Target, a DUF2249 domain-containing protein from Rhodanobacteraceae: MQAKPFPPRRADDAVLPELDLRWLPSPEPMLRALAAADALLPGQAVQVLTPLMPAPLLDALESRGLRATAFALPTGGARVLIRCPDGDDAASA

Starting binder, an antibody Fv: VH: QVQLVQSGAEVKKPGSSVKVSCKASGYTFNNYGISWVRQAPGQGLEWIGGIIIIRGKTNYNAKFQGRVTITVDKSTTTAYMELSSLRSEDTAVYFCARLRKDGLPSGMDVWGQGTTVTVSS VL: DIQMTQSPSSLSASVGDRVTITCKASQSIYGLLAWYQQKPGKAPKFLIYAASTLHSGVPDRFSGSGSGTDFTLTISSLQPEDFATYFCQQTLLKLVTFGQGTKLEIK

Folding the sequences together gives this model.
């Protein structure tokens, strides 16, 4: 049984700005992830690599109106894709 | 130069509503958030709610659930907080404050002068 | 919700004293803490963000430290204008919570 293609990622996901925070001591990964997230304008996205699975980061991002998806890394930690919703959606909210 | 100017004092009866305005000037309004904080006489600071304007994201303190609405008018660079079903316990000074947007997550860097709301029979 | 507890609730000190005020979070806020100063009848004034970074125009005698759950505000040599109430605030979540305040009075 061949695997079916997943719904397409947005074409630019693989080339998004990426911050590797895995080598930083606490609290720097959280601080730098949130600074990058807070700078996002509507339609922009960023990826961060965190040293641990980031439940507290995901809660903080949601409280900011951002969408985030975390993927576990084989070597430990996570890749977190952070997106700011489009401006049309923000206006309707 | 950066300034938040609030509407004047209000005296209200229990069960009514109050709408406090907060006029922002001296900065790009859409790029910051606005937060509302109150302080009852002799008491500490109590957060009511806030809005991240560019994202349209509102957050409310659950204590005020169903009684508070925060809105903005981008064309007049003015934020509003409306509190309904007023009680005597709502007597306080109400502040608006700008949520800082530097490269680090931070707090409320500019505050309005405060609006006294008195709720009495 | 993240609860913030300050101690002491009030403090008497003299000009020139070194003063320390503490703030404890109910869960880790990493270093995402702000400090405010408020004088009677005035709006709060922003002092410190990210636990230890002084806001523009704040005198060097103010400093902040801590990470995780335990934070301190220190005034190294108290001046007459420093008698006020001080509040901490967590900045991790946009659901804001303040400490209950610490009133610093002249002895």
């Amino acid at each position: 049984m061949q695997a079916k293609p997943f719904p397409p990622r947005r074409a630019d996901d693989a080339v998004l700005p990426e911050l590797d925070l895995r080598w930083l001591p606490s609290p720097e990964p959280m601080l730098r992830a949130l600074a990058a997230a807070d700078a996002l304008l509507p339609g922009q996205a960023v990826q961060v690599l965190t040293p641990l699975m980031p439940a507290p980061l995901l809660d903080a991002l949601e409280s900011r109106g951002l969408r985030a998806t975390a993927f576990a890394l084989p070597t430990g930690g996570a890749r977190v894709l952070i997106r700011c919703p489009d401006g049309d959606d923000a206006a309707s909210a | 130069q950066v300034q938040l100017v609030q509407s004047g004092a209000e005296v209200k009866k229990p069960g009514s509503s109050v709408k406090v305005s907060c006029k922002a000037s001296g900065y790009t309004f859409n790029n910051y958030g606005i937060s509302w904080v109150r302080q009852a006489p002799g008491q500490g600071l109590e957060w009511i709610g806030g809005i991240i304007i560019i994202r349209g994201k509102t957050n409310y303190n659950a204590k005020f659930q169903g009684r508070v609405t925060i809105t903005v008018d981008k064309s007049t660079t003015t934020a509003y907080m409306e509190l309904s079903s007023l009680r005597s316990e709502d007597t306080a000074v109400y502040f608006c404050a700008r949520l800082r947007k530097d490269g680090l997550p931070s707090g409320m860097d500019v505050w309005g002068q405060g609006t006294t709301v008195t709720v009495s029979s | 919700d993240i609860q913030m507890t300050q101690s002491p609730s009030s403090l008497s000190a003299s000009v020139g004293d070194r003063v320390t005020i503490t703030c404890k979070a109910s869960q880790s806020i990493y270093g995402l803490l702000a400090w405010y100063q408020q004088k009677p009848g005035k709006a709060p004034k922003f002092l410190i963000y990210a636990a230890s970074t002084l806001h523009s125009g704040v005198p060097d005698r103010f400093s902040g430290s801590g990470s995780g759950t335990d934070f301190t505000l220190t005034i190294s040599s108290l001046q007459p204008e420093d008698f006020a109430t001080y509040f901490c605030q967590q900045t991790l979540l946009k659901l804001v919570t303040f400490g209950q305040g610490t009133k610093l009075e002249i002895k």

The site centres on two helical stretches of the target, Met30 to Asp38 and Pro56 to Arg64, with Pro42, Gly65, Leu66 and Cys84 alongside. Binder residues carry HC (heavy chain) or LC (light chain), and unprefixed residues are the target's. Numbering is sequential along each chain. All structures and effects on binding here are computed estimates, not measurements.

The first mutant is LC Tyr30Leu, in CDR-L1, where the tyrosine rests against the target's Met30 and Pro56. Put simply, the substitution is predicted to make this binder stick far less tightly than the starting design. The mutant has no reliable pose, so its contacts cannot be read. Leucine is hydrophobic too, but may lack the broad, flat face that suits methionine and proline.

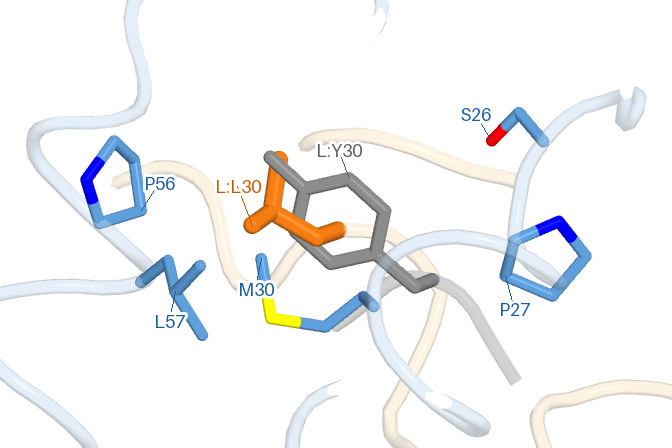
LC Tyr30Leu, with the old side chain in gray, the new one in orange, and target residues including Pro27, Met30 and Pro56 in blue. Each close-up shows one of several predicted models, with close polar atoms joined by dashes; some don't hold up in repeat predictions, and the text doesn't count them.

HC Pro105Trp replaces a CDR-H3 proline that lies against Leu34. Introducing it increases the predicted affinity, and this mutant becomes the running best. The tryptophan makes no consistent contact with the target, so its contacts do not explain the gain. Removing proline's backbone constraint may let the loop settle differently.

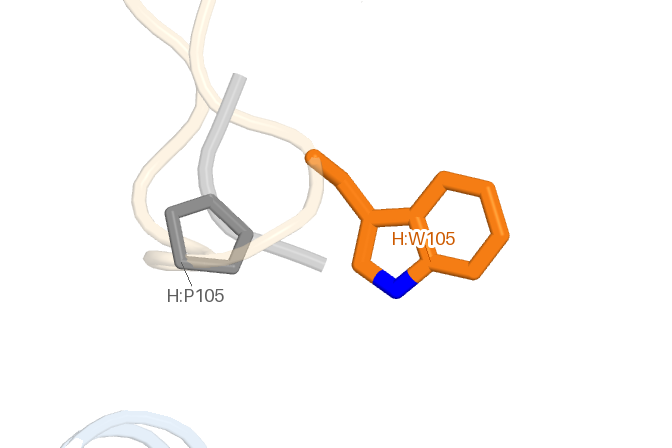
HC Pro105Trp, with the old binder laid onto the new pose and no target residue near enough to draw.

With HC Trp105 carried forward, HC Arg55Thr changes a CDR-H2 arginine that hydrogen-bonds to the backbone of Arg64 and lies along Leu66 and Cys84. Modelling it suggests much poorer binding than the running best. No dependable pose emerges. Threonine is probably too short to reach the backbone while also covering those two side chains.

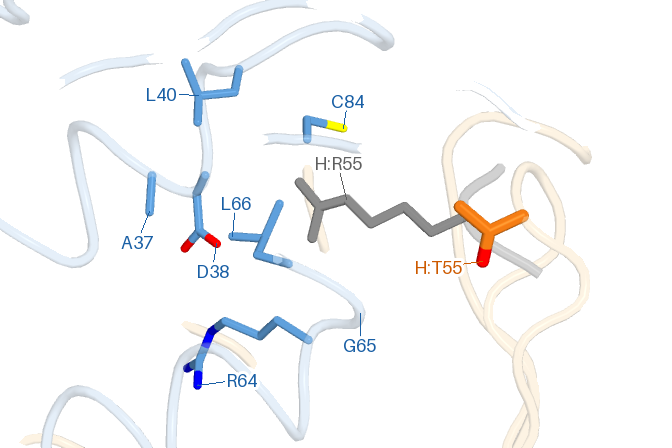
HC Arg55Thr laid onto the earlier design's pose, with target residues including Asp38, Arg64, Leu66 and Cys84.

LC Tyr30Met replaces the CDR-L1 tyrosine, which in the running best touches Pro27 and Met30. With this substitution, the computed affinity falls sharply. The methionine still meets the target's Met30 but loses Pro27, suggesting that a thin, flexible chain covers this patch less well than a ring.

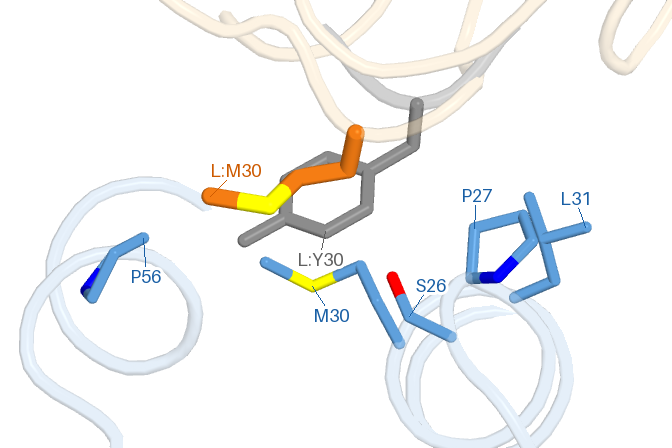
LC Tyr30Met beside target Ser26, Pro27, Met30, Leu31 and Pro56.

HC Asp102Asn removes the charge from a CDR-H3 residue that only grazes Asp38. Think of it as a downgrade to predicted binding. The asparagine is just as marginal a contact, while elsewhere HC Asn59 loses its hydrogen bond to the Ser63 backbone. Neutralizing one of two nearby acids can relieve repulsion, but any such benefit seems outweighed here, perhaps by a shift in how the binder sits.

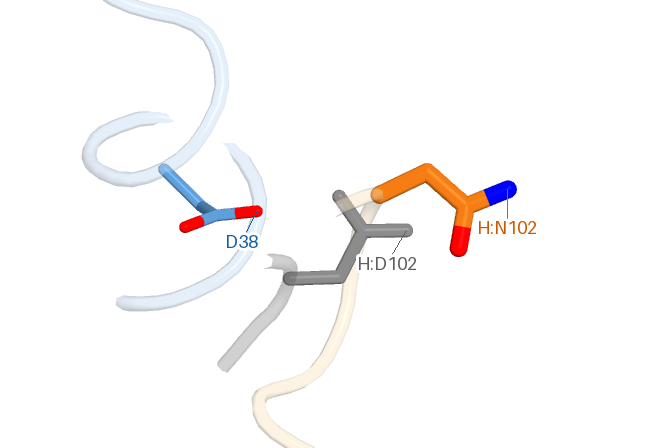
HC Asp102Asn near target Asp38, with the old binder laid onto the new pose.

HC Ile53Pro alters a CDR-H2 residue that has no lasting contact with the target. This mutant is one to drop, as it is predicted to bind far worse. The proline makes no lasting contact either, and HC Arg55 even gains a salt bridge with Asp38, so the contacts do not account for the loss. Proline may distort the loop that positions the neighbouring contact residues.

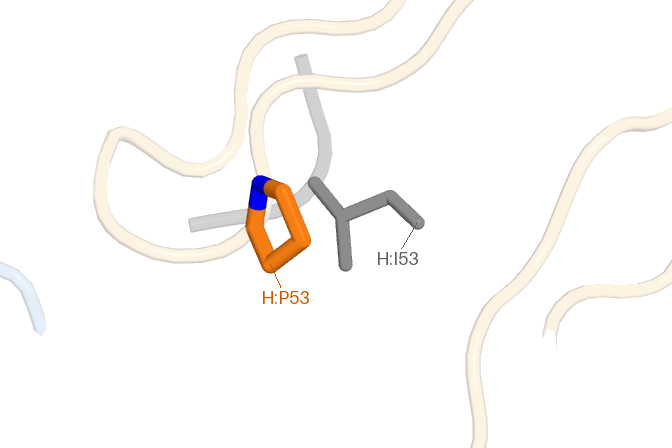
HC Ile53Pro, with no target residue close enough to show.

HC Ile54Val trims one methyl group from the CDR-H2 side chain that sits against Pro42. Put simply, the binder is expected to stick about as tightly as before, and the substitution is not carried forward. Valine keeps the Pro42 contact, so either branched side chain appears adequate. HC Trp105 now touches Asp38 and hydrogen-bonds to its backbone, without a clear net benefit.

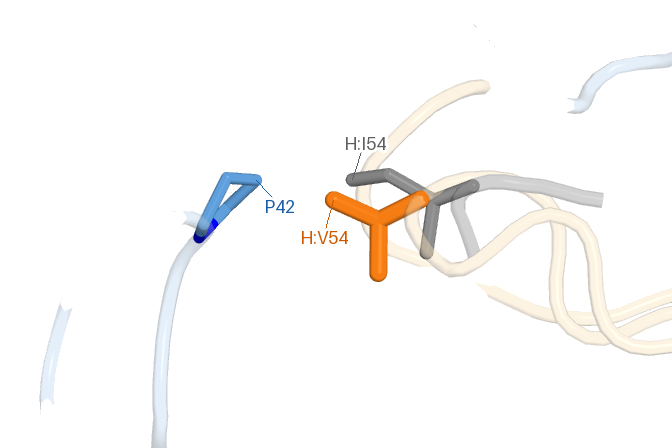
HC Ile54Val beside target Pro42.

LC Tyr30Thr puts a small polar residue in place of the ring that covers Pro27 and Met30. Introducing it greatly decreases the modelled affinity. The binder can no longer be placed with confidence. Leucine, methionine and threonine all fare badly here, which suggests that neither hydrophobicity nor a hydroxyl alone can stand in for the large aromatic side chain.

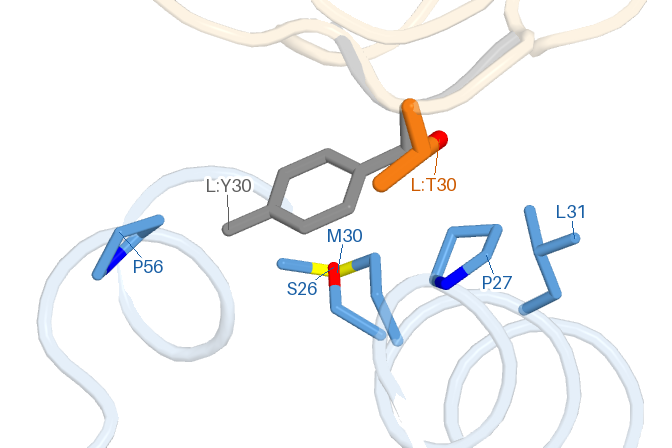
LC Tyr30Thr laid onto the earlier design's pose, with target residues including Pro27, Met30 and Pro56.

HC Leu104Gly removes a CDR-H3 side chain that leans on Leu31. The prediction suggests poorer binding. The glycine backbone forms hydrogen bonds to Asp38 and Arg64, and LC Lys94 gains a salt bridge with Glu62. These polar gains apparently fail to repay the lost hydrophobic packing, and glycine may also leave the loop too mobile.

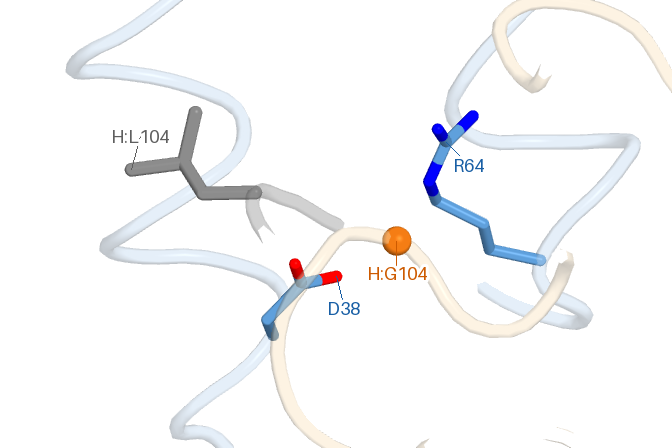
HC Leu104Gly with target Asp38 and Arg64, the old binder laid onto the new pose.

LC Leu93Lys puts a positive charge into CDR-L3, where the leucine nestles against Asp59 and Ala60. With this substitution, the predicted affinity falls. The lysine forms a salt bridge with Asp59 but gives up the leucine's packing, while HC Trp105 comes to rest on Arg64. Charged groups must shed water to pair, so the bridge may be worth less than the snug nonpolar contact it replaces.

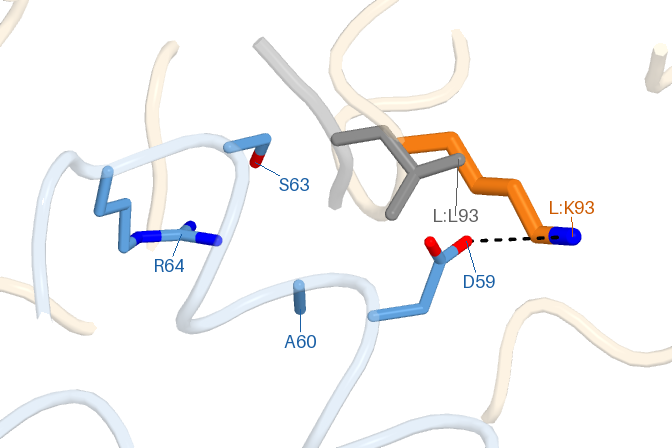
LC Leu93Lys among target Asp59, Ala60, Ser63 and Arg64.

LC Leu93Pro exchanges the same leucine, with its contacts to Asp59 and Ala60, for a compact ring. Think of this as a step down in modelled binding. Proline only brushes Ala60, Ser63 and Arg64. Both substitutions at this position lose close packing against the helix, which is the likeliest shared cause.

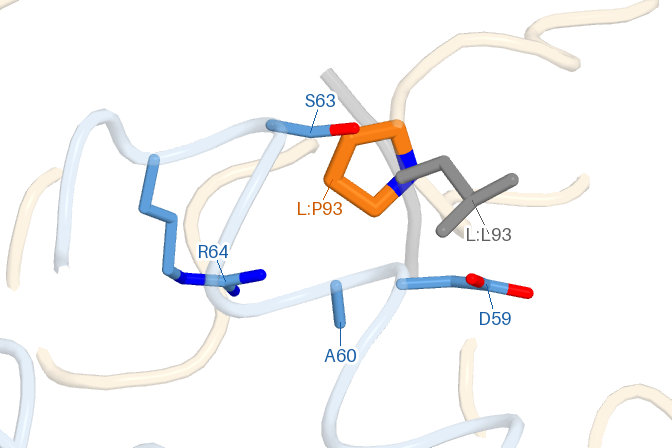
LC Leu93Pro among target Asp59, Ala60, Ser63 and Arg64.

HC Arg55Tyr places an aromatic ring where arginine bonds to the Arg64 backbone and touches Leu66 and Cys84. The mutant is dropped, with far worse computed binding. It yields no trustworthy pose. Since both small threonine and bulky tyrosine do poorly, the position probably depends on arginine's combination of flexible reach and a charged, hydrogen-bonding tip.

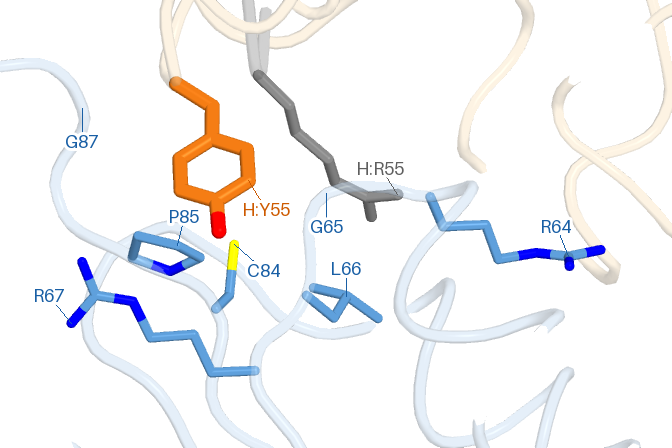
HC Arg55Tyr with target residues including Arg64, Gly65, Leu66 and Cys84.

HC Lys57Thr shortens a CDR-H2 residue that, in the running best, forms a salt bridge with Glu62 and lies across Ser63 and Gly65. Put simply, the binder is predicted to hold on much less tightly. Threonine retains only the Gly65 contact. Charge and reach disappear together, and either could account for the loss.

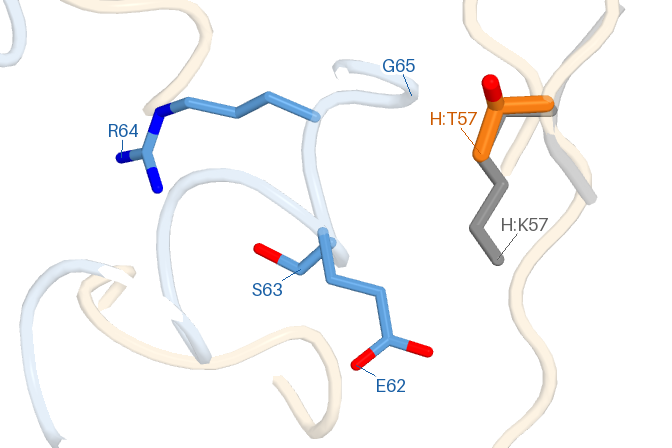
HC Lys57Thr beside target Glu62, Ser63, Arg64 and Gly65.

HC Asn59Gln adds one methylene to the CDR-H2 amide that hydrogen-bonds to the Ser63 backbone. Introducing it lowers the expected affinity. Glutamine still touches Ser63, but the hydrogen bond is gone. A backbone partner has little freedom to adjust, so the longer side chain probably puts its amide out of register.

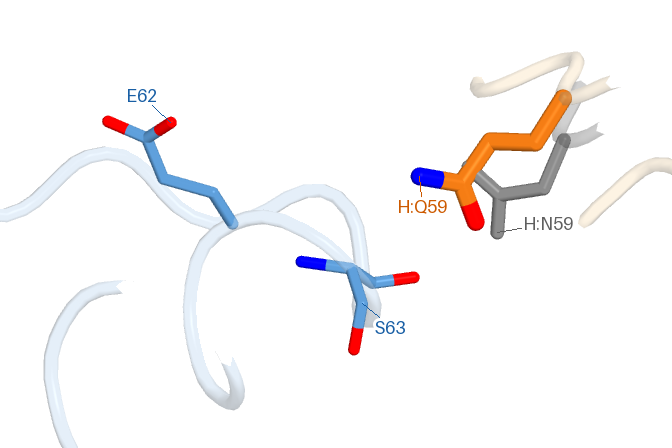
HC Asn59Gln beside target Glu62 and Ser63.

LC Lys94Leu changes a CDR-L3 lysine that hydrogen-bonds to Ser63 through its own backbone and presses against Ser63 and Arg64, with its positive charge close to that of Arg64. Modelling it suggests much better binding, and this mutant becomes the running best. Leucine preserves the backbone bond and the packing on both residues. The likely gain is that charge repulsion disappears while the useful contacts stay.

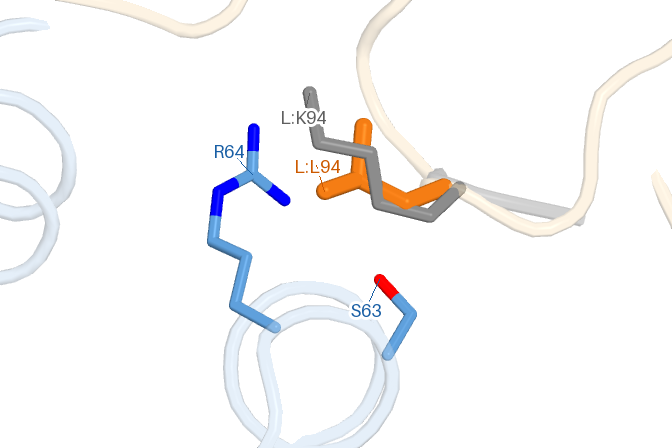
LC Lys94Leu beside target Ser63 and Arg64.

The overall best design is HC Pro105Trp + LC Lys94Leu. It is predicted to bind far better than the start, and its interface is modelled with confidence.

Final sequence: VH: QVQLVQSGAEVKKPGSSVKVSCKASGYTFNNYGISWVRQAPGQGLEWIGGIIIIRGKTNYNAKFQGRVTITVDKSTTTAYMELSSLRSEDTAVYFCARLRKDGLWSGMDVWGQGTTVTVSS VL: DIQMTQSPSSLSASVGDRVTITCKASQSIYGLLAWYQQKPGKAPKFLIYAASTLHSGVPDRFSGSGSGTDFTLTISSLQPEDFATYFCQQTLLLLVTFGQGTKLEIK

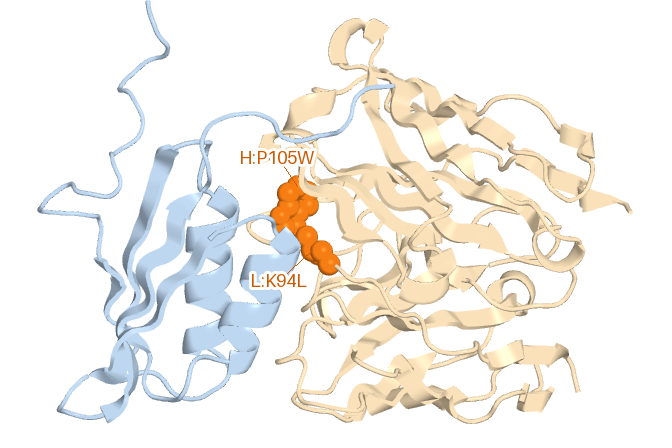
The whole final complex, with the target in pale blue, the binder in pale orange, and HC Trp105 and LC Leu94 as orange spheres.

Against this target, the predictions favor a binder that grips the region from Ser63 to Leu66 with polar side chains of suitable length. In CDR-H2, that means HC Arg55 for the target backbone, Leu66 and Cys84, and the short amide of HC Asn59 for the Ser63 backbone. The long HC Lys57 is also favored, although its Glu62 salt bridge is absent from the final model. HC position 54 accepts isoleucine or valine against Pro42.

Along the helices, the predictions favor aromatic and hydrophobic packing: LC Tyr30 over Pro27, Met30 and Pro56, HC Leu104 on Leu31, LC Leu93 on Asp59 and Ala60, and an uncharged LC Leu94 beside Arg64. Tryptophan is preferred to proline at HC position 105, possibly through loop shape. The predictions argue against a positive charge next to the Arg64 side chain, proline at HC position 53 or LC position 93, asparagine in place of HC Asp102, and trading established packing for new salt bridges or hydrogen bonds.